# Reshaping a minibinder against acylphosphatase

The target was acylphosphatase from Drosophilinae, the fruit fly subfamily.

Target sequence, possibly one domain of the protein: MISKITKKPKLKQPATAISKSSTLASAPEDPKQIFSTVFEVFGTVQGVYFRKHTQSKAKQLGINGWCMNTKQGTVKGVIEGNLDKLNEMRHWLQHKGSPRSIIEKAVFSTNEPLPIHNFGTFTIRR

Starting design, a 74-residue helical minibinder: QLTKKEKKKKKKKKNKRLMAYLRLLYAFYKPILDDLEAEAAAAGGATEEQEEDIAFAKKQLRKIKRQLKRLAAQ

This is the structural model for those sequences.
Amino acid sequence: MISKITKKPKLKQPATAISKSSTLASAPEDPKQIFSTVFEVFGTVQGVYFRKHTQSKAKQLGINGWCMNTKQGTVKGVIEGNLDKLNEMRHWLQHKGSPRSIIEKAVFSTNEPLPIHNFGTFTIRR
Amino acid sequence: QLTKKEKKKKKKKKNKRLMAYLRLLYAFYKPILDDLEAEAAAAGGATEEQEEDIAFAKKQLRKIKRQLKRLAAQ
Repeated sequence: MISKITKKPKLKQPATAISKSSTLASAPEDPKQIFSTVFEVFGTVQGVYFRKHTQSKAKQLGINGWCMNTKQGTVKGVIEGNLDKLNEMRHWLQHKGSPRSIIEKAVFSTNEPLPIHNFGTFTIRR
Repeated sequence: QLTKKEKKKKKKKKNKRLMAYLRLLYAFYKPILDDLEAEAAAAGGATEEQEEDIAFAKKQLRKIKRQLKRLAAQ
């Protein structure tokens, strides 16, 4: 039987430091608030069904937007949705991708709150 | 609950942030359009698919410019 050794994290974070951190990506005031981010993914991401898997993942998460191959060998696009799902989509673009893809880097803009959706679904361009 | 002055300040700050976002989007879409048009020119003309993507990028840029103009007039 394991003797219980509770250890707390040494301290809760001091409250004052929290109020100014933009890295905490402000707790959503409104879970329906839509945010938008543009992105570009670098690596082996063309010719490996990356855009098709991106569309599938976006639809699974309820993310609207679009993506396309670029002549520089990257995939670019726009994703928009509520913050929780947008964070999941970004994680997927950074670390998962399609089965045969190799993601070297993914770059994103800051999140911008939108009053309304700009796109009705997630589409593949080119 | 907010005074008239506080409402005006809040709206002005919101518009400033939105204008900055629209400029970011312009910088995002403009190179996409330029690359698509250069690709089509190098190929001796645009395919149907390229024409659709060129038109899409142009539409986005027009919307952005229209929104920027509207916000600047406020």

The site lay on target strands carrying Ser36, Val38, Trp66, Met68, Lys76 and Arg125, bordered by loops bearing Gln72, Glu112 and Phe119. The binder met it with two helices, the first providing most of the initial contacts. All structures and binding effects described here were computed, not measured in a laboratory.

## Round 1: F28Y

The binder's Phe28, on helix 1, lay against the target's Val38, Trp66, Lys76, Gly77 and Val78. With tyrosine there, computed binding went down sharply. No reliable pose emerged, perhaps because this largely nonpolar patch could not accommodate a hydroxyl.

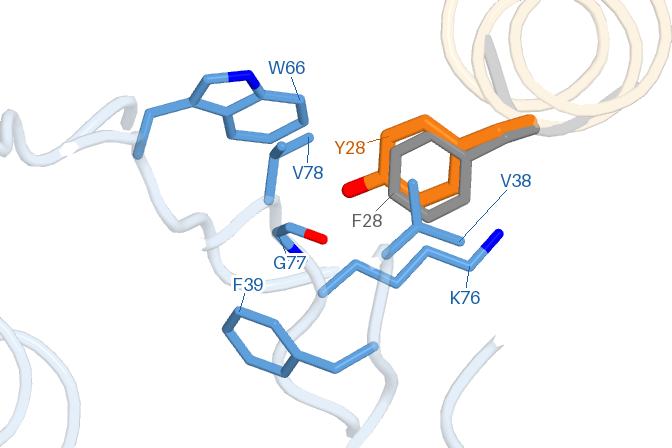
F28Y overlaid on the earlier pose, with the old side chain gray, the new one orange, and target residues including Val38, Trp66 and Val78 blue. Throughout, dashed lines are the polar contacts of just the one model drawn; the text goes by what most predictions agree on, which may be fewer bonds.

## Round 2: D35Y

Farther along helix 1, Asp35 hydrogen-bonded to the target's Gln72. Tyrosine in its place was predicted to be strongly deleterious. The binder could not be placed confidently; a bulky ring was probably a poor substitute for a short carboxylate.

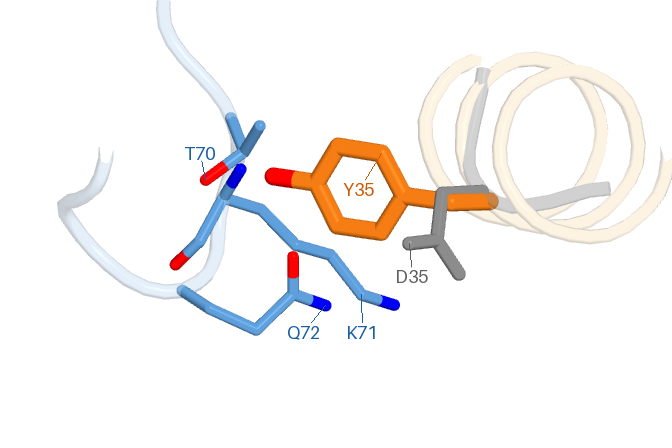
D35Y on the earlier pose, beside target Lys71 and Gln72.

## Round 3: Y21N

Tyr21, also on helix 1, hydrogen-bonded to the target's Ser36 and leaned on Glu112. The asparagine variant was expected to be a much weaker binder. It adopted a different pose, with Asn21 touching the target's Ser109 and hydrogen-bonding to Thr110. The short amide presumably could not reproduce tyrosine's reach or flat packing surface.

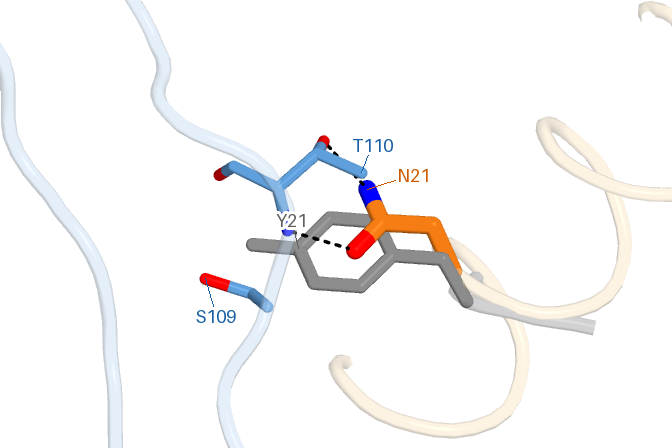
Y21N near target Ser109 and Thr110, with the old binder overlaid on the new pose.

## Round 4: Y29R

Helix 1's Tyr29 both rested against the target's Trp66 and hydrogen-bonded to it. Arginine was predicted to impair binding severely. The pose became uncertain, suggesting that a flexible, charged chain could not replace a ring beside the indole.

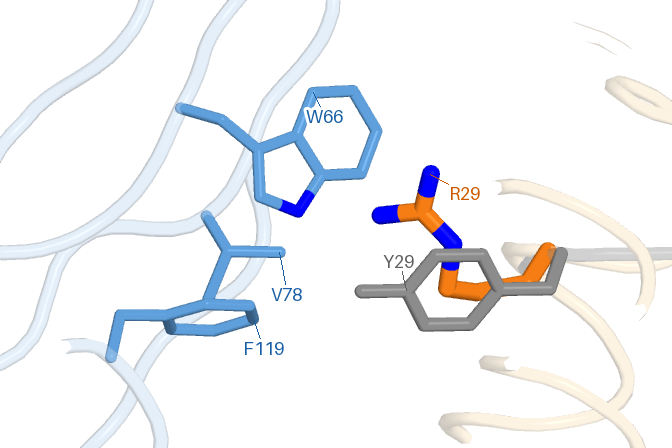
Y29R on the earlier pose, near target Trp66, Val78 and Phe119.

## Round 5: F28W

The binder's Phe28, on the patch around target Val38 and Trp66, was next exchanged for tryptophan. Predicted affinity was far lower, and no dependable pose was found. Both tyrosine and tryptophan add bulk and a polar group, so the patch may have been closely fitted to a plain phenyl ring.

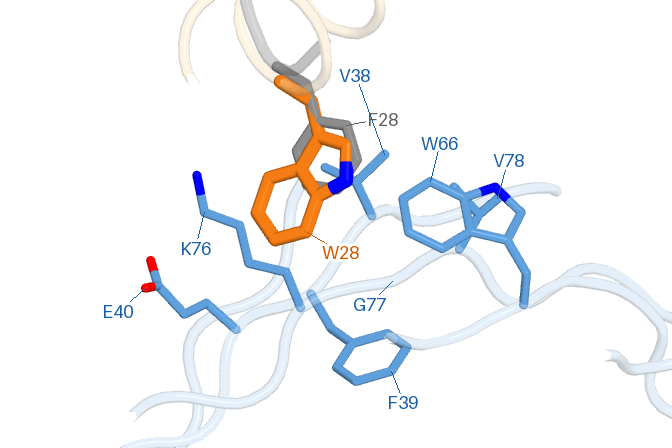
F28W on the earlier pose, among target Val38, Trp66, Lys76 and Val78.

## Round 6: R17S

Arg17 on helix 1 formed a salt bridge with the target's Glu112. On mutation to serine, computed binding fell steeply. The complex could not be modelled confidently, plausibly because serine had neither the length nor the charge to engage the glutamate.

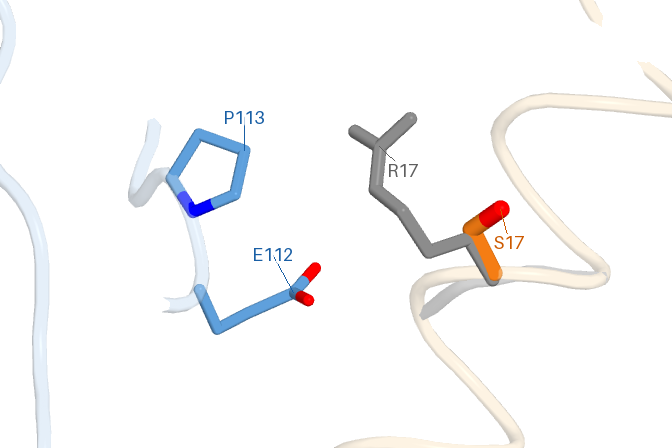
R17S on the earlier pose, near target Glu112 and Pro113.

## Round 7: R17W

The same binder arginine, partner of the target's Glu112, became tryptophan. This mutation was predicted to be highly deleterious and left no convincing pose. A large side chain was apparently not enough, which pointed to arginine's charge or flexibility.

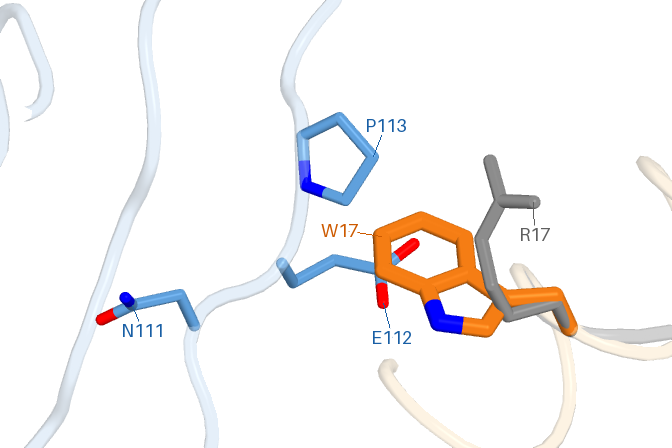
R17W on the earlier pose, beside target Asn111, Glu112 and Pro113.

## Round 8: D35L

Leucine replaced the binder's Asp35, which had hydrogen-bonded to the target's Gln72. The result was expected to be a far weaker binder. Its placement was unresolved; leucine, though similarly branched, offers no side-chain hydrogen bond to this polar loop.

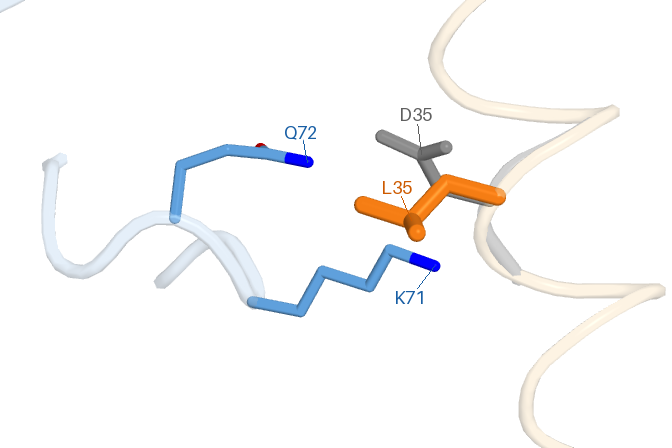
D35L on the earlier pose, next to target Lys71 and Gln72.

## Round 9: A57I

Ala57, on helix 2, had no lasting contact with the target. Isoleucine there was predicted to improve binding, and the variant became the best design so far. The pose shifted and Ile57 settled against the target's Trp66, probably filling space that alanine's methyl had left open.

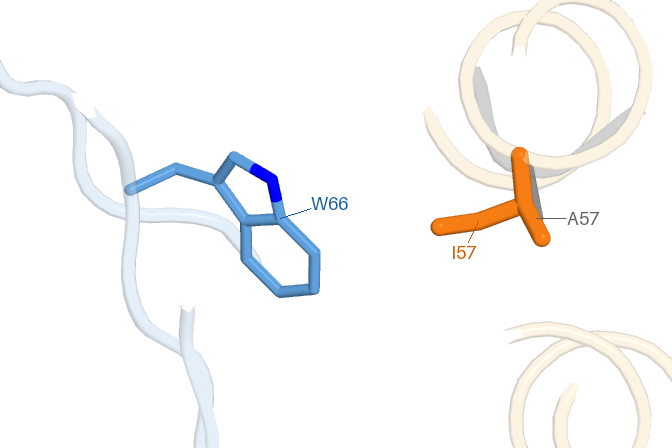
A57I beside target Trp66.

## Round 10: R17Q

In the A57I design, the binder's Arg17 only grazed the target's Glu112. With glutamine, predicted affinity was lower. Gln17 found no steady partner on the target. Losing so faint a contact hardly explained the result, although attraction between opposite charges may still have mattered; all three replacements had removed the positive charge.

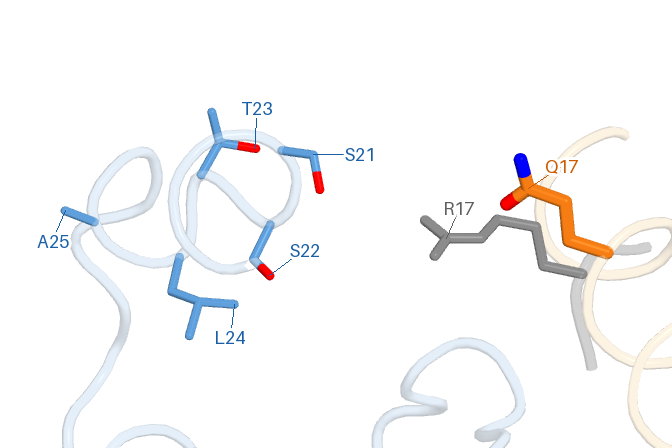
R17Q with target residues Ser21 through Ala25.

## Round 11: D35Q

The binder's Asp35, now touching the target's Lys71 as well as hydrogen-bonding to Gln72, was changed to glutamine. Computed binding went down a long way. Gln35 still met Lys71 but lost the hydrogen bond, and a new one from binder Tyr21 to the backbone of target Ser36 did not compensate. Together with tyrosine and leucine, this suggested that aspartate's short reach, its negative charge near a lysine, or both were important.

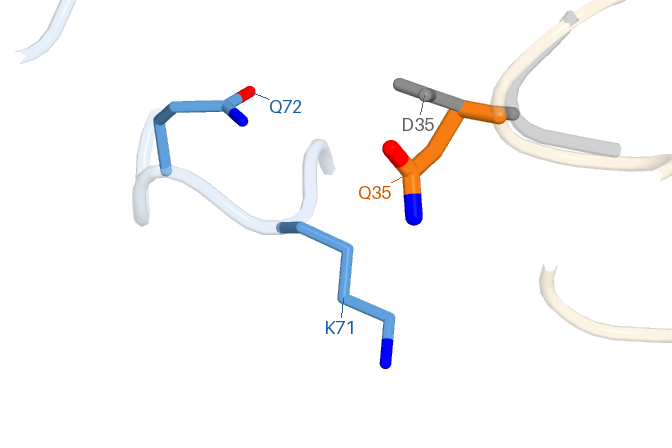
D35Q near target Lys71 and Gln72.

## Round 12: L61M

Leu61 on helix 2 made no persistent target contact. Methionine was predicted to be beneficial and was carried forward alongside A57I. Met61 did not engage the target either, but the binder's Tyr21 gained contact with target Leu114 and a hydrogen bond to the backbone of Thr37. The effect was presumably indirect, perhaps through the way the helices sat together.

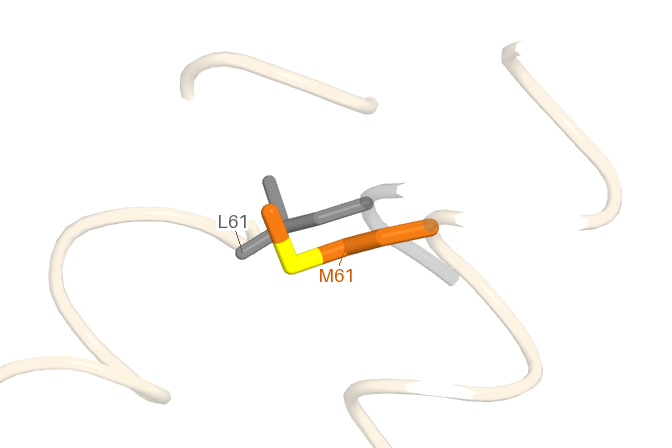
L61M, with no target residue close enough to be drawn.

## Round 13: D53N

Asp53 on helix 2 lay against the target's Arg125 in a salt bridge. The asparagine variant was expected to be a stronger binder, making A57I/L61M/D53N the best design so far. Asn53 hydrogen-bonded to Arg125 and also touched the target's Met68. Binder Leu24 reached target Val38, and binder Glu49 met target Arg126 as binder Leu36 left it. A neutral amide may have sat more comfortably beside methionine while still satisfying the arginine.

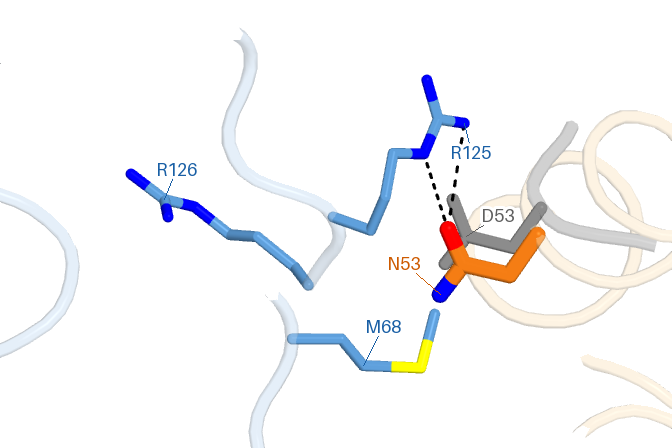
D53N among target Met68, Arg125 and Arg126.

## Round 14: K63R

Helix 2's Lys63 brushed the target's Asn118. Arginine was predicted to be neutral and was not kept. Arg63 lay against Asn118 and hydrogen-bonded to its backbone, while binder Arg17 gained contact with target Glu112. A hydrogen bond at the rim may have been worth little more than the water it displaced.

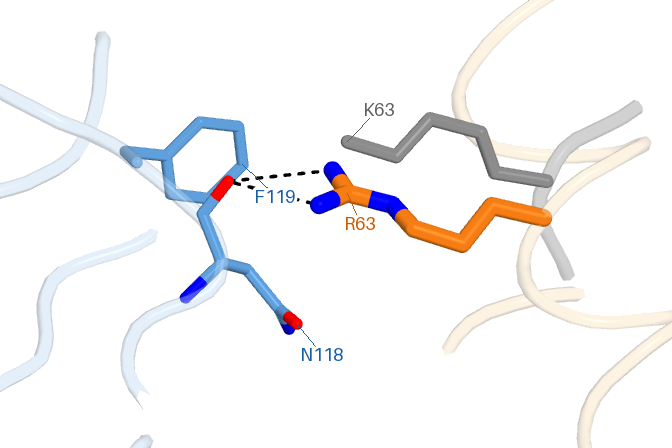
K63R near target Asn118 and Phe119.

## Round 15: F56K

Phe56 on helix 2 nestled against the target's Trp66, Phe119 and Arg125. Lysine was predicted to impair binding heavily. No trustworthy pose remained, likely because the mutation removed aromatic packing and brought a positive charge close to Arg125.

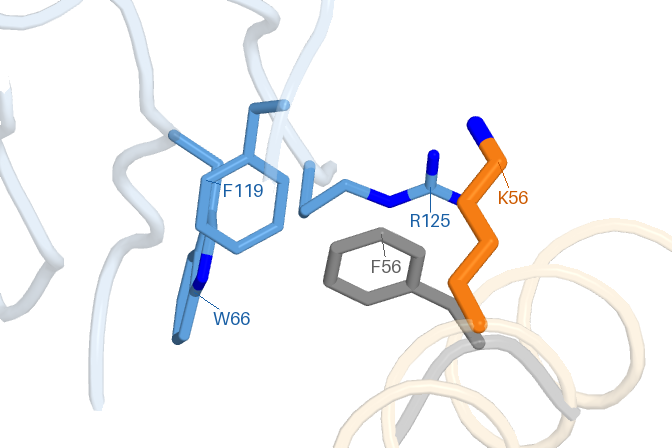
F56K on the earlier pose, among target Trp66, Phe119 and Arg125.

## Round 16: Q67M

Gln67, late in helix 2, had no regular partner on the target. With methionine, computed binding stayed about the same, so glutamine remained. Met67 likewise stayed clear of the target. Binder Lys63 gained a hydrogen bond to the backbone of target Asn118 while binder Asp35 lost its bond to target Gln72, changes that may have offset each other.

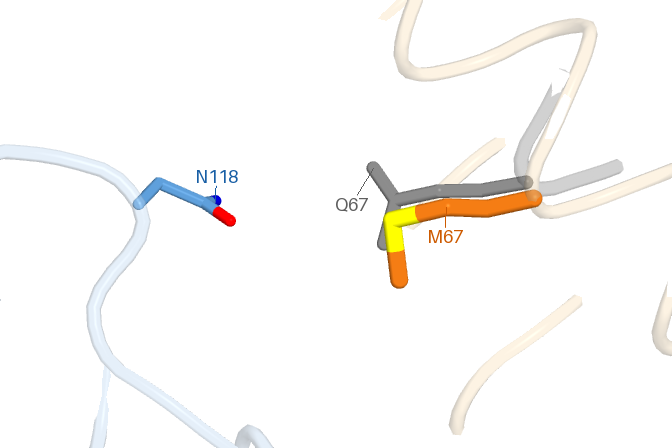
Q67M near target Asn118.

## Round 17: E49D

Glu49 on helix 2 rested against the target's Arg126. Shortening it to aspartate left predicted affinity essentially unchanged, and the mutation was set aside. Asp49 kept the contact, and binder Glu52 formed a salt bridge with target Arg125. Either acid seemed to suit this edge.

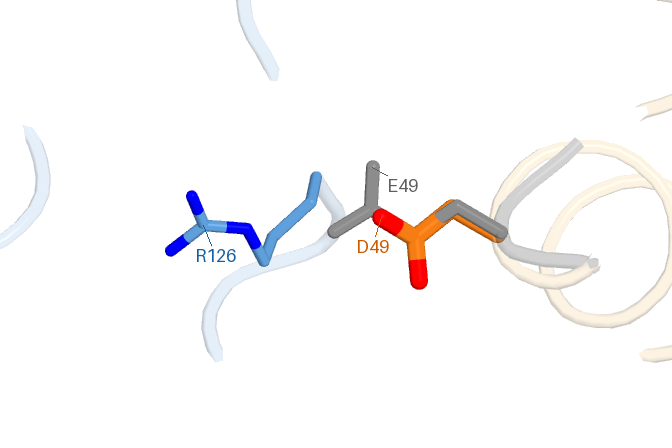
E49D beside target Arg126.

## Round 18: L18N

Leu18 on helix 1 lay against the target's Pro115. For the asparagine variant, predicted affinity was much lower. Asn18 only skimmed the target's Pro113; binder Tyr21 lost its hydrogen bond to the backbone of target Thr37, and binder Leu24 left target Val38. A nonpolar contact with proline had probably helped seat this stretch of helix.

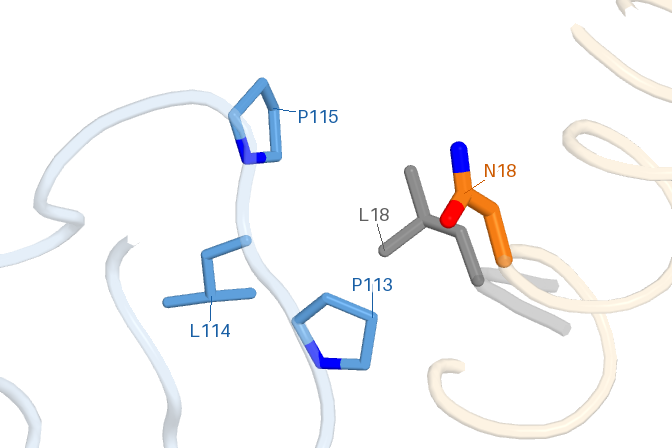
L18N near target Pro113, Leu114 and Pro115.

## The resulting design

The best design overall was A57I/L61M/D53N, with all its mutations on helix 2. It had a confidently modelled interface and was expected to be a much stronger binder than the starting design.

Final sequence: QLTKKEKKKKKKKKNKRLMAYLRLLYAFYKPILDDLEAEAAAAGGATEEQEENIAFIKKQMRKIKRQLKRLAAQ

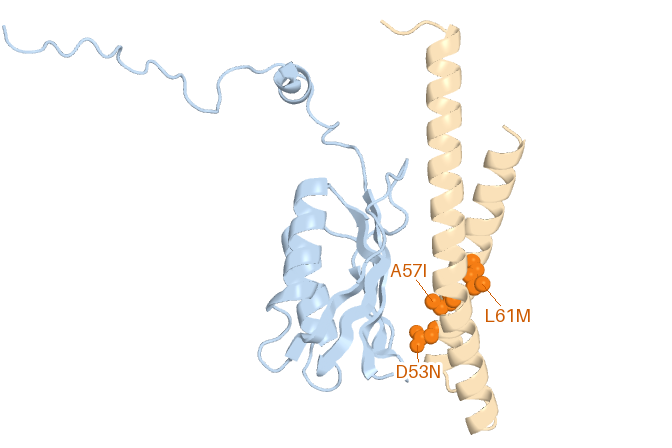
The final complex, with the target pale blue, the binder pale orange, and side chains that differ from the start as orange spheres.

## What this target wanted from a binder

The predictions favored an aromatic core around the target's Trp66: binder Phe28 reaching across to Val38 and Val78, Tyr29 packing and hydrogen-bonding, and Phe56 extending to Phe119 and Arg125. Isoleucine was preferred to alanine at neighboring binder position 57. Larger rings at 28 and positively charged chains at 29 or 56 were the changes to avoid.

Around that core, they favored binder Leu18 against target Pro115 and binder Tyr21 reaching target Ser36 and Thr37, with asparagine a poor substitute for either. They also favored keeping binder Arg17 near target Glu112 and binder Asp35 near target Lys71 and Gln72, since every uncharged replacement tried there lowered computed binding.

Charge pairing was not always preferred: at binder position 53, between target Met68 and Arg125, the predictions favored asparagine over aspartate. They also favored methionine at 61, outside the direct interface. The mutations tried at binder positions 49, 63 and 67 made little difference, even when new polar contacts appeared.